# Shaping a nanobody against a clostridial amino acid-binding protein

The starting design is a nanobody that rests its CDR loops against the β-strands of its target, an amino acid-binding protein from Clostridia. All structures and binding outcomes here are computed, not measured.

Target: MAVKQISVFLENKQGRLIAVTECLAKHQINIHALSAADTADFGILRLIVDQPDTALRVLREHDFTVLETEVLVVRVEDRPGGLNDILKILISANINVDYIYAFYNMDQATALNIIKVDNMAAATAALTDAGISLLEDKDFDRV

Starting nanobody: QVQLQESGGGLVQAGGSLRLSCAASGNTFNDDYFGWYRQAPGKEREFVAAIVLGRFTKYADSVKGRFTISRDNAKNTVYLQMNSLKPEDTAVYYCASNFGTYWGQGTQVTVSS

The two are predicted to dock like this:
Amino acid sequence: MAVKQISVFLENKQGRLIAVTECLAKHQINIHALSAADTADFGILRLIVDQPDTALRVLREHDFTVLETEVLVVRVEDRPGGLNDILKILISANINVDYIYAFYNMDQATALNIIKVDNMAAATAALTDAGISLLEDKDFDRV
Amino acid sequence: QVQLQESGGGLVQAGGSLRLSCAASGNTFNDDYFGWYRQAPGKEREFVAAIVLGRFTKYADSVKGRFTISRDNAKNTVYLQMNSLKPEDTAVYYCASNFGTYWGQGTQVTVSS
């Protein structure tokens, strides 16, 4: 139930962010979700893309420092308490959340929440047992 | 919540060595970024070193070859080994995680000539 996130280290961020997005666009890779965590000098760009293996390869070929990170992706109804319901399940299972980011589909009134946890297997089990649907890599494929 | 605690600062003669420690507690040590920064009196805080994505190290030009950042996951600790210290290295040293969302209180390093 893990989804591949692409984590890109950005040094001297001016111009480096657009270089990443241009590289992905040139290779016809679609970005489904994006989050940046940064200081003034450095950043990590977190991406969910439709072709994660290709993205990893082409970004490495262009001398970006990049890794795959395993994350959970949960479809949440766009309503008050939707995310809180997910967090309650994880807390009850004693699972730490390292970070969350989201993207929102206005046409479907849904939010996808990308969640990095300290224990993927336990989190997957807890969410599945609670009846929560987890997305997979194929849900982001181009086809 | 992440809490960071620096230690290992002190007074040292030029040419000497110190090892700083940054112990992380709270929710997570598996952050994508841990960095060391320093601030001398009357100056802006400046980047010193970072360990990113659990394995890649980066250094400011002024410390390359003299300083080494490392981490010990079993102890939830990031280290800064500082060798060949110069008076210009005198500063309060801070560790930061999650790109500056969490900061330690700082530890003073004083290098005497």
């Amino acid at each position: 139930m893990a989804v591949k996130q692409i984590s890109v280290f950005l040094e001297n961020k001016q111009g480096r962010l657009i270089a990443v997005t241009e590289c992905l666009a040139k290779h016809q890779i679609n970005i489904h979700a994006l989050s940046a965590a940064d200081t003034a000098d450095f950043g990590i760009l977190r991406l969910i893309v439709d072709q994660p293996d290709t993205a990893l390869r082409v970004l490495r070929e262009h001398d970006f420092t990049v890794l795959e990170t395993e994350v959970l992706v949960v479809r949440v109804e766009d309503r008050p308490g939707g995310l809180n319901d997910i967090l309650k399940i994880l807390i009850s299972a004693n699972i730490n959340v390292d970070y969350i980011y989201a993207f929102y589909n206005m046409d479907q009134a849904t939010a996808l929440n990308i969640i990095k946890v300290d224990n993927m297997a336990a989190a997957t089990a807890a969410l599945t047992d609670a009846g929560i649907s987890l997305l997979e890599d194929k849900d982001f494929d181009r086809v | 919540q992440v809490q960071l605690q620096e230690s290992g600062g002190g007074l040292v003669q030029a040419g000497g060595s110190l090892r700083l420690s940054c112990a992380a507690s709270g929710n997570t040590f598996n952050d994508d970024y841990f960095g060391w920064y320093r601030q001398a009196p009357g100056k802006e805080r400046e980047f010193v070193a970072a360990i990113v994505l659990g394995r890649f190290t980066k250094y400011a030009d002024s410390v390359k070859g003299r300083f080494t950042i490392s981490r010990d996951n079993a102890k939830n600790t990031v280290y800064l080994q500082m060798n060949s210290l110069k008076p210009e290295d005198t500063a309060v040293y801070y560790c930061a995680s999650n790109f500056g969302t969490y900061w330690g209180q700082g530890t003073q390093v004083t290098v005497s000539s």

Numbering is sequential along each chain, with no antibody scheme. In CDR3, Phe99 nestles against target Ala37, Asp38, Thr39, Phe42, Gly43 and Ile44. In CDR2, Val52, Leu53, Arg55 and Phe56 cover a patch around target Phe9 and Leu67, while Lys58 pairs with target Glu11. In CDR1, Asp32 forms a salt bridge with target Arg46, and Thr28 hydrogen-bonds to target Asp98. Framework Phe47 meets target Phe42.

Each trial mutates the incumbent, the best nanobody so far.

## Asp32→Tyr/Tyr33→His/Phe99→Gln

What comes of adding a ring in CDR1 and removing one from CDR3? Predicted binding is reduced. Tyrosine cannot reproduce Asp32's salt bridge to target Arg46, and glutamine lacks Phe99's hydrophobic face. Either could matter, but the variant cannot be placed reliably.

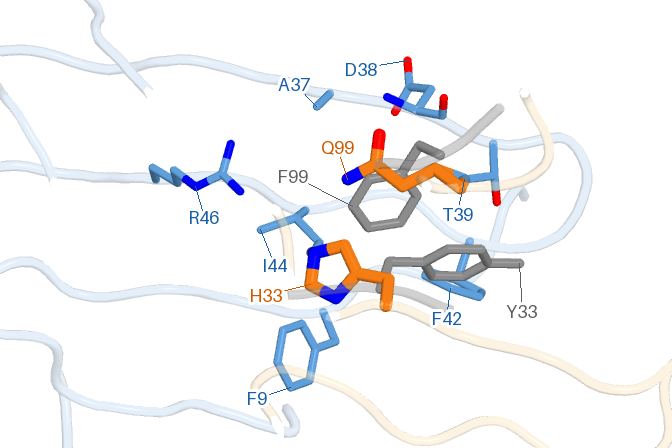
Phe99→Gln and Tyr33→His, with old side chains gray, new ones orange, and target residues including Phe42 and Ile44 blue. Here and below, any dashes link polar atoms that lie close in one sampled model; the text counts only contacts that most of the models share.

## Phe56→Leu/Lys58→Arg/Phe99→Gly

How does the binder fare with fewer phenylalanines? The modelled interface deteriorates, leaving the binding position uncertain. Leu56 stays hydrophobic and Arg58 positive, so the likeliest cost is glycine, which offers no side chain to the patch around target Ile44.

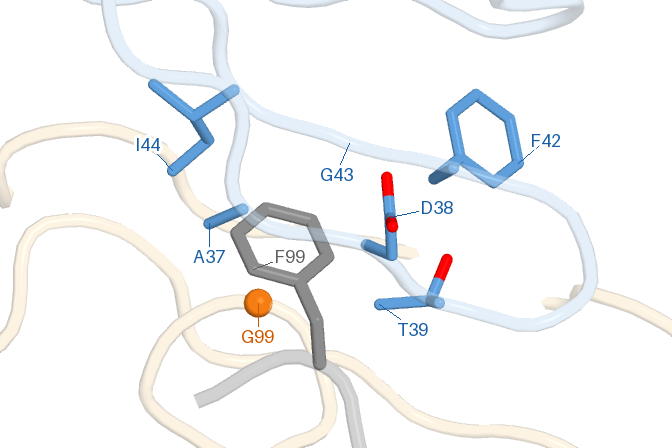
Phe99→Gly beside target Ala37, Phe42 and Ile44.

## Asp32→Pro/Phe56→Leu/Phe99→Leu/Gly100→Gln

What if leucines replace those rings and proline enters CDR1? The set is predicted to be deleterious. No dependable structure emerges, but proline removes the charge facing target Arg46 and constrains the backbone, which may compound the loss of aromatic packing.

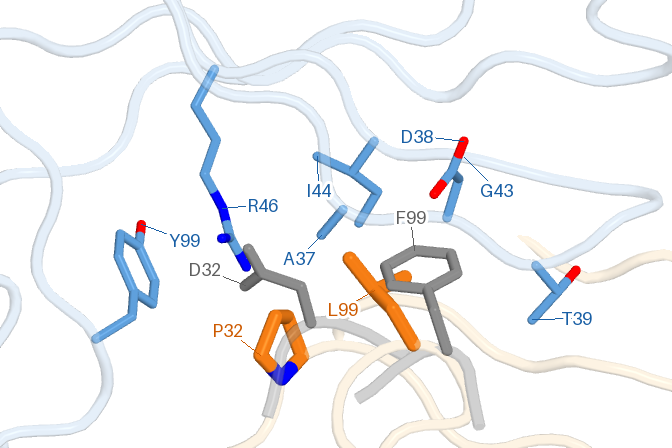
Phe99→Leu and Asp32→Pro, overlaid on the incumbent's pose, near target Ile44 and Arg46.

## Asn27→Arg/Tyr33→His/Leu53→Val/Phe99→Ser

Do smaller side chains in CDR2 and CDR3 suit a revised CDR1? These mutations are predicted to weaken binding. Leu53 and Phe99 both lean on target Ile44 in the incumbent, so shrinking them may uncover it. The new contacts are too uncertain to read.

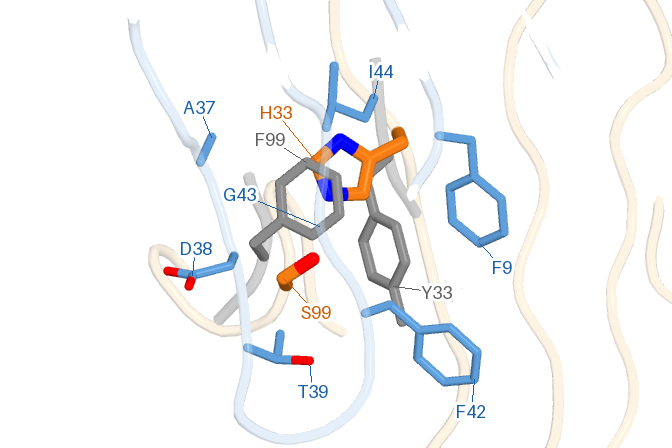
Phe99→Ser and Tyr33→His, overlaid on the incumbent's pose, near target Phe42 and Ile44.

## Gly54→Asn/Thr57→Ile/Asn98→Gly/Phe99→Leu

What happens when CDR2 loses a glycine and CDR3 gains one beside a leucine? Predicted binding is reduced, with no trustworthy placement. Of the replaced residues, only Phe99 steadily touches the target, which points to its loss, although altered loop flexibility could contribute.

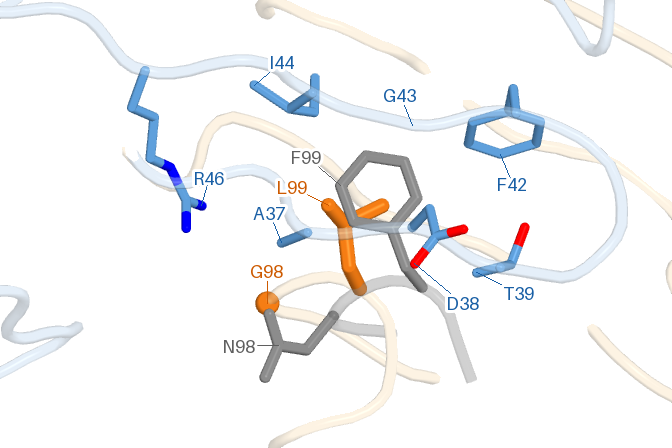
Phe99→Leu and Asn98→Gly near target Phe42, Ile44 and Arg46.

## Asn27→Tyr/Asp32→Glu/Phe56→Lys

What does a longer acid do alongside a new tyrosine and lysine? The modelled interface improves, and this variant becomes the incumbent.

Glu32 keeps aspartate's contacts with target Arg46 and Ile44 and adds hydrogen bonds to target Gln5, Ser7 and Tyr99, plausibly through its longer reach. Where Asn27 grazed target Asn96, Tyr27 hydrogen-bonds to target Asp98. Lys56 stays against target Thr65 but trades target Leu67 for Phe9. The whole binder shifts, so no single mutation can take the credit.

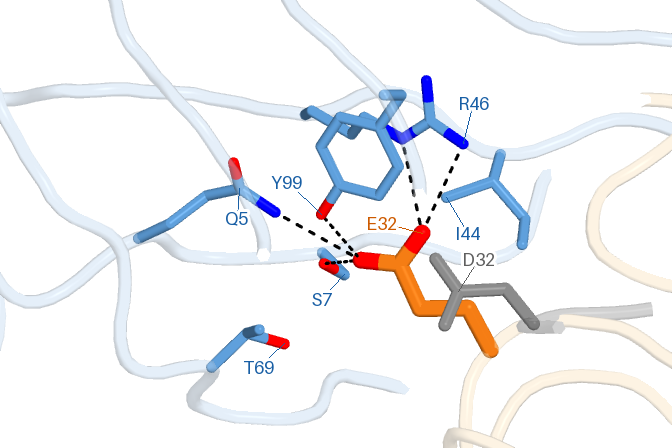
Asp32→Glu among target Gln5, Ser7, Arg46 and Tyr99.

## Arg55→Ile/Lys58→Val/Asn98→His/Thr101→Arg

What follows when positive charge leaves CDR2 and enters CDR3? The combination is predicted to strengthen binding and is carried forward.

Ile55 keeps the contact with target Thr65 and probably relieves repulsion between Arg55 and target Arg60. Val58 gives up the salt bridge to target Glu11 but still meets target Phe9 and Phe42, suitable partners for a nonpolar side chain. His98 still hydrogen-bonds to target Asp98, though no longer to target Arg46. Arg101 bonds to the target backbone at Val97 as well as Asp98.

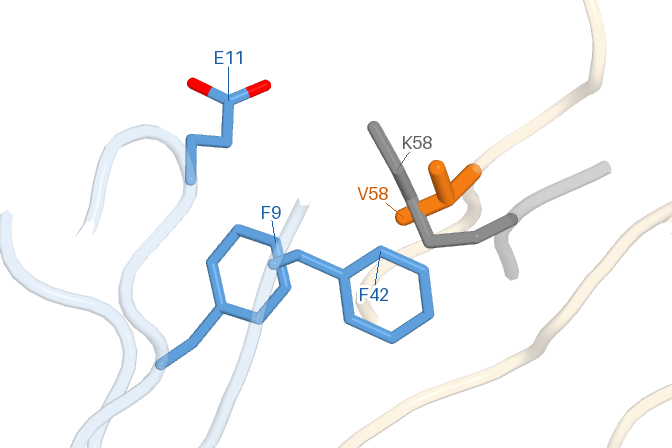
Lys58→Val beside target Phe9, Glu11 and Phe42.

## Tyr27→His/Ala50→Arg/Leu53→Val/Phe99→Tyr

Can CDR2 redistribute its bulk while Phe99 gains a hydroxyl? Predicted binding is sharply reduced. Leu53 spans target Ser7, Val8, Phe9, Ile44, Thr65 and Leu67, a reach valine may lack. Arg50 might also crowd target Phe42, which alanine only brushes, but no reliable structure confirms either idea.

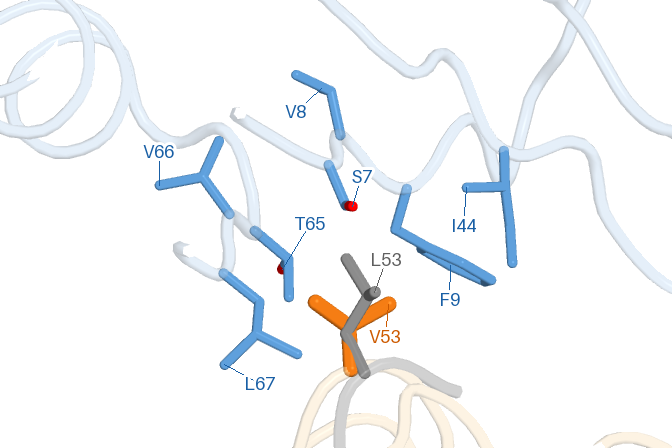
Leu53→Val amid target Phe9, Ile44 and Leu67.

## Ala50→Trp/Lys56→Tyr/Phe99→Tyr/Arg101→Gln

Is a more aromatic surface useful? This set is predicted to be strongly deleterious, and its placement is unresolved. Tryptophan may be too bulky beside target Phe42, while replacing Arg101 risks its hydrogen bonds to the target backbone.

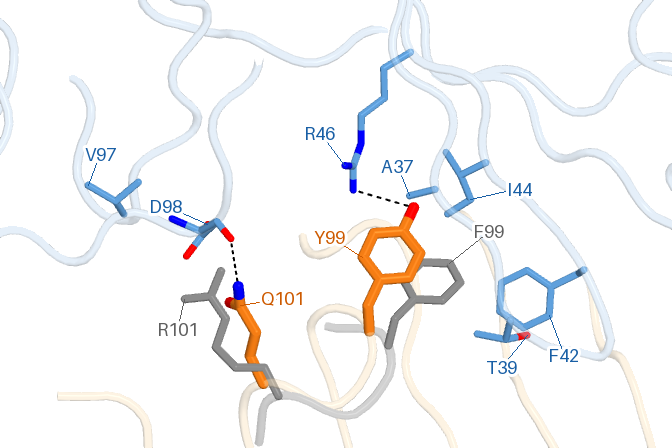
Phe99→Tyr and Arg101→Gln near target Ile44, Val97 and Asp98.

## Tyr27→Thr/Tyr33→Leu/Phe99→Asp

How does an acid in CDR3 fare with a slimmer CDR1? The modelled interface deteriorates. Asp99 gains a salt bridge to target Arg46 but abandons the ring's packing, and Glu32 and Leu53 also lose touch with target Ile44. Leu33 still meets target Phe42. The new charge pair apparently cannot repay the lost hydrophobic contact.

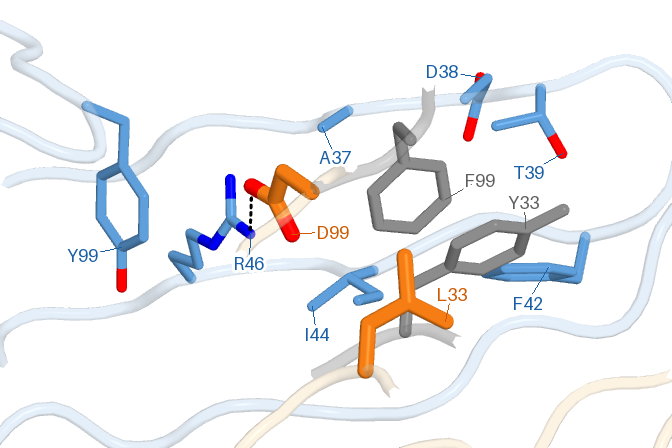
Phe99→Asp and Tyr33→Leu near target Phe42, Ile44 and Arg46.

## Thr28→Ser/Tyr33→Phe/Phe34→Met

Do conservative changes within CDR1 matter? They are predicted to be beneficial and join the incumbent. Phe33 lies against target Phe42 as tyrosine did, and positions 28 and 34 make no steady target contact before or after. Tyr27 gains contact with target Asn96, while Val52 leaves target Ile44 and Arg101 loses its bond to target Val97. These contacts do not clearly explain the gain.

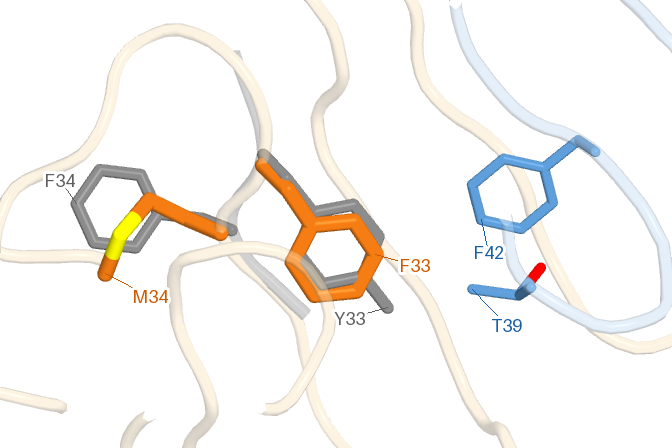
Tyr33→Phe and Phe34→Met with target Thr39 and Phe42.

## Tyr27→Lys/Leu53→Val/Ile55→Leu/Phe99→His

Can histidine stand in for phenylalanine as CDR2's aliphatic residues change shape? Predicted binding is greatly reduced. His99 keeps target Ile44 but loses target Ala37 and Asp38. Val53 falls short of target Ser7 and Val8, Leu55 leaves target Thr65, and Lys27 leaves target Asn96. Thinner packing across the loops is the probable cause.

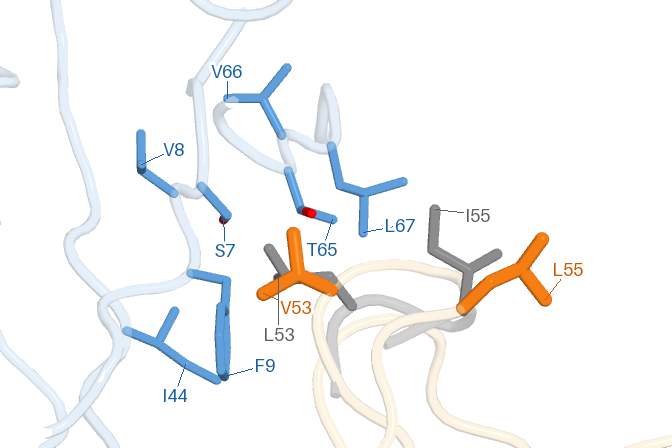
Leu53→Val and Ile55→Leu near target Ser7, Val8 and Thr65.

## Glu32→Leu/Val52→Leu/Leu53→Phe

What does extra hydrophobic bulk achieve? The modelled interface deteriorates severely, with no convincing arrangement of the complex. Leucine cannot make Glu32's polar bonds to target Arg46 and Tyr99, and the larger CDR2 residues may overfill the space around target Phe9.

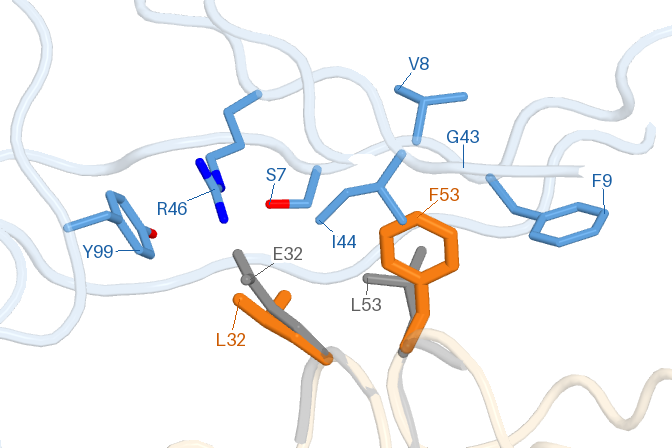
Leu53→Phe and Glu32→Leu, overlaid on the incumbent's pose, near target Phe9, Ile44 and Arg46.

## Glu32→Gln/Val58→Ile/His98→Lys

What if sizes stay similar but the charge grows more positive? This is predicted to weaken binding substantially. Glutamine forfeits the salt bridge to target Arg46, and Lys98 may add repulsion nearby. Both are inferences, since the variant's position is uncertain.

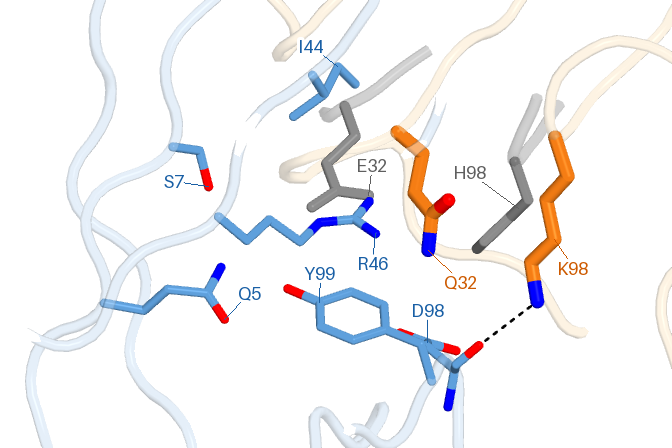
Glu32→Gln and His98→Lys near target Arg46, Asp98 and Tyr99.

## Tyr27→Arg/Phe33→Leu/Val58→Ser/Phe99→Trp

How does a larger CDR3 ring combine with arginine in CDR1? The set is predicted to be highly deleterious. Yet Trp99 adds contact with target Thr39 and Phe42, and Arg27 forms salt bridges with target Asp98 and Asp118. Losses may outweigh these gains: Ser58 leaves target Phe9, Leu53 leaves target Thr65 and Val66, and Glu32 no longer bonds to target Tyr99.

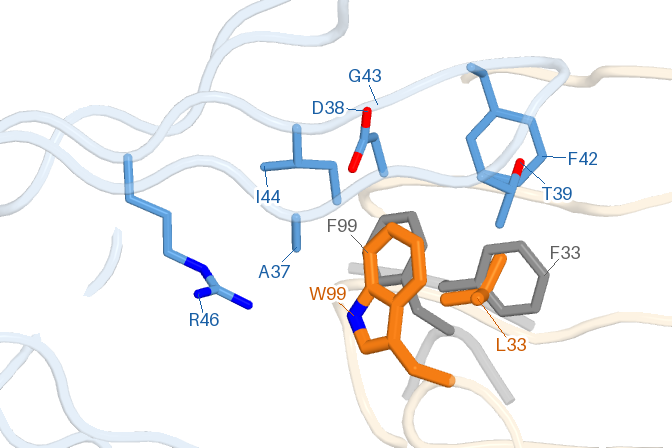
Phe99→Trp and Phe33→Leu beside target Thr39, Phe42 and Ile44.

## Leu53→Thr/Phe99→Leu/Arg101→His

Does a small polar residue in CDR2 suit a trimmed CDR3? Predicted binding falls steeply. Of leucine's broad patch, Thr53 retains only target Phe9, and His101 loses arginine's bond to the target backbone. Leu99 still rests on target Ala37 and Ile44, so the other mutations may bear more of the cost.

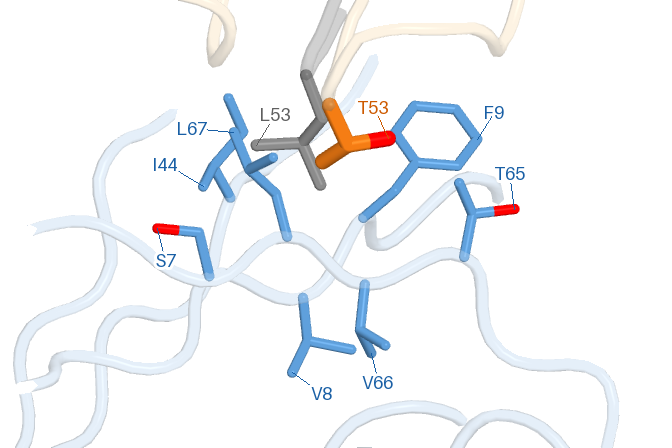
Leu53→Thr with target Phe9, Ile44 and Leu67.

## Tyr27→Trp/Glu32→Leu/Leu53→Ser

What results when CDR1 becomes more hydrophobic and CDR2 more polar? The modelled interface deteriorates greatly. The new contacts cannot be established, but Leu32 has no charge for target Arg46, and serine is probably too small and polar to fill Leu53's place.

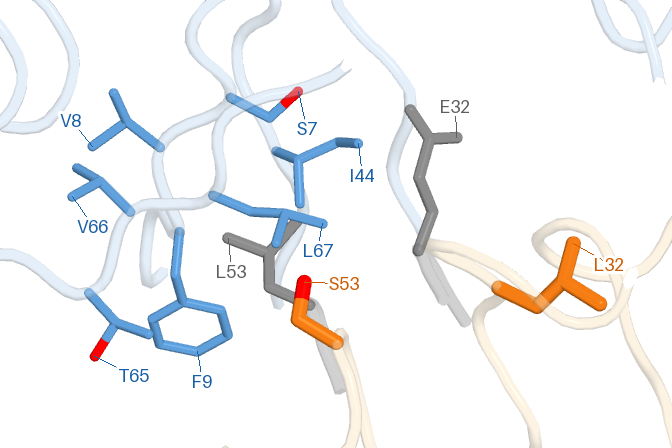
Leu53→Ser and Glu32→Leu, overlaid on the incumbent's pose, near target Phe9, Ile44 and Leu67.

## The final design and what the target wants

The best design combines Asn27→Tyr/Asp32→Glu/Phe56→Lys, Arg55→Ile/Lys58→Val/Asn98→His/Thr101→Arg and Thr28→Ser/Tyr33→Phe/Phe34→Met. Its interface is confidently modelled, and predicted binding is far better than at the start.

Final nanobody: QVQLQESGGGLVQAGGSLRLSCAASGYSFNDEFMGWYRQAPGKEREFVAAIVLGIKTVYADSVKGRFTISRDNAKNTVYLQMNSLKPEDTAVYYCASHFGRYWGQGTQVTVSS

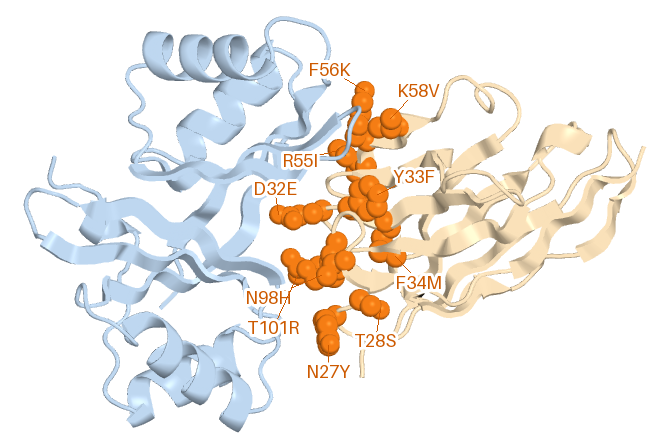
The final complex, with the target pale blue, the binder pale orange and side chains that differ from the start as orange spheres.

Because mutations always come in groups, preferences at single positions are inferred. The predictions favor a hydrophobic center, with Leu53 among target Phe9, Ile44 and Leu67, and Phe99 against target Ala37, Asp38 and Ile44. Every variant replacing either fares worse. Beside these they favor a long acid, Glu32, bonded to target Arg46 and Tyr99.

Around that center, they favor nonpolar Phe33, Phe47, Val52 and Val58 on target Phe42, and uncharged Ile55 on target Thr65. Lys56 adds packing on target Phe9, Tyr27 rests on target Asn96 and Asp118, and Arg101 donates a hydrogen bond to the backbone of target Asp98.

The predictions argue against neutralizing binder position 32, changing size or polarity at 53 or 99, and possibly adding bulk at 50. They also disfavor new salt bridges that come at the expense of central packing.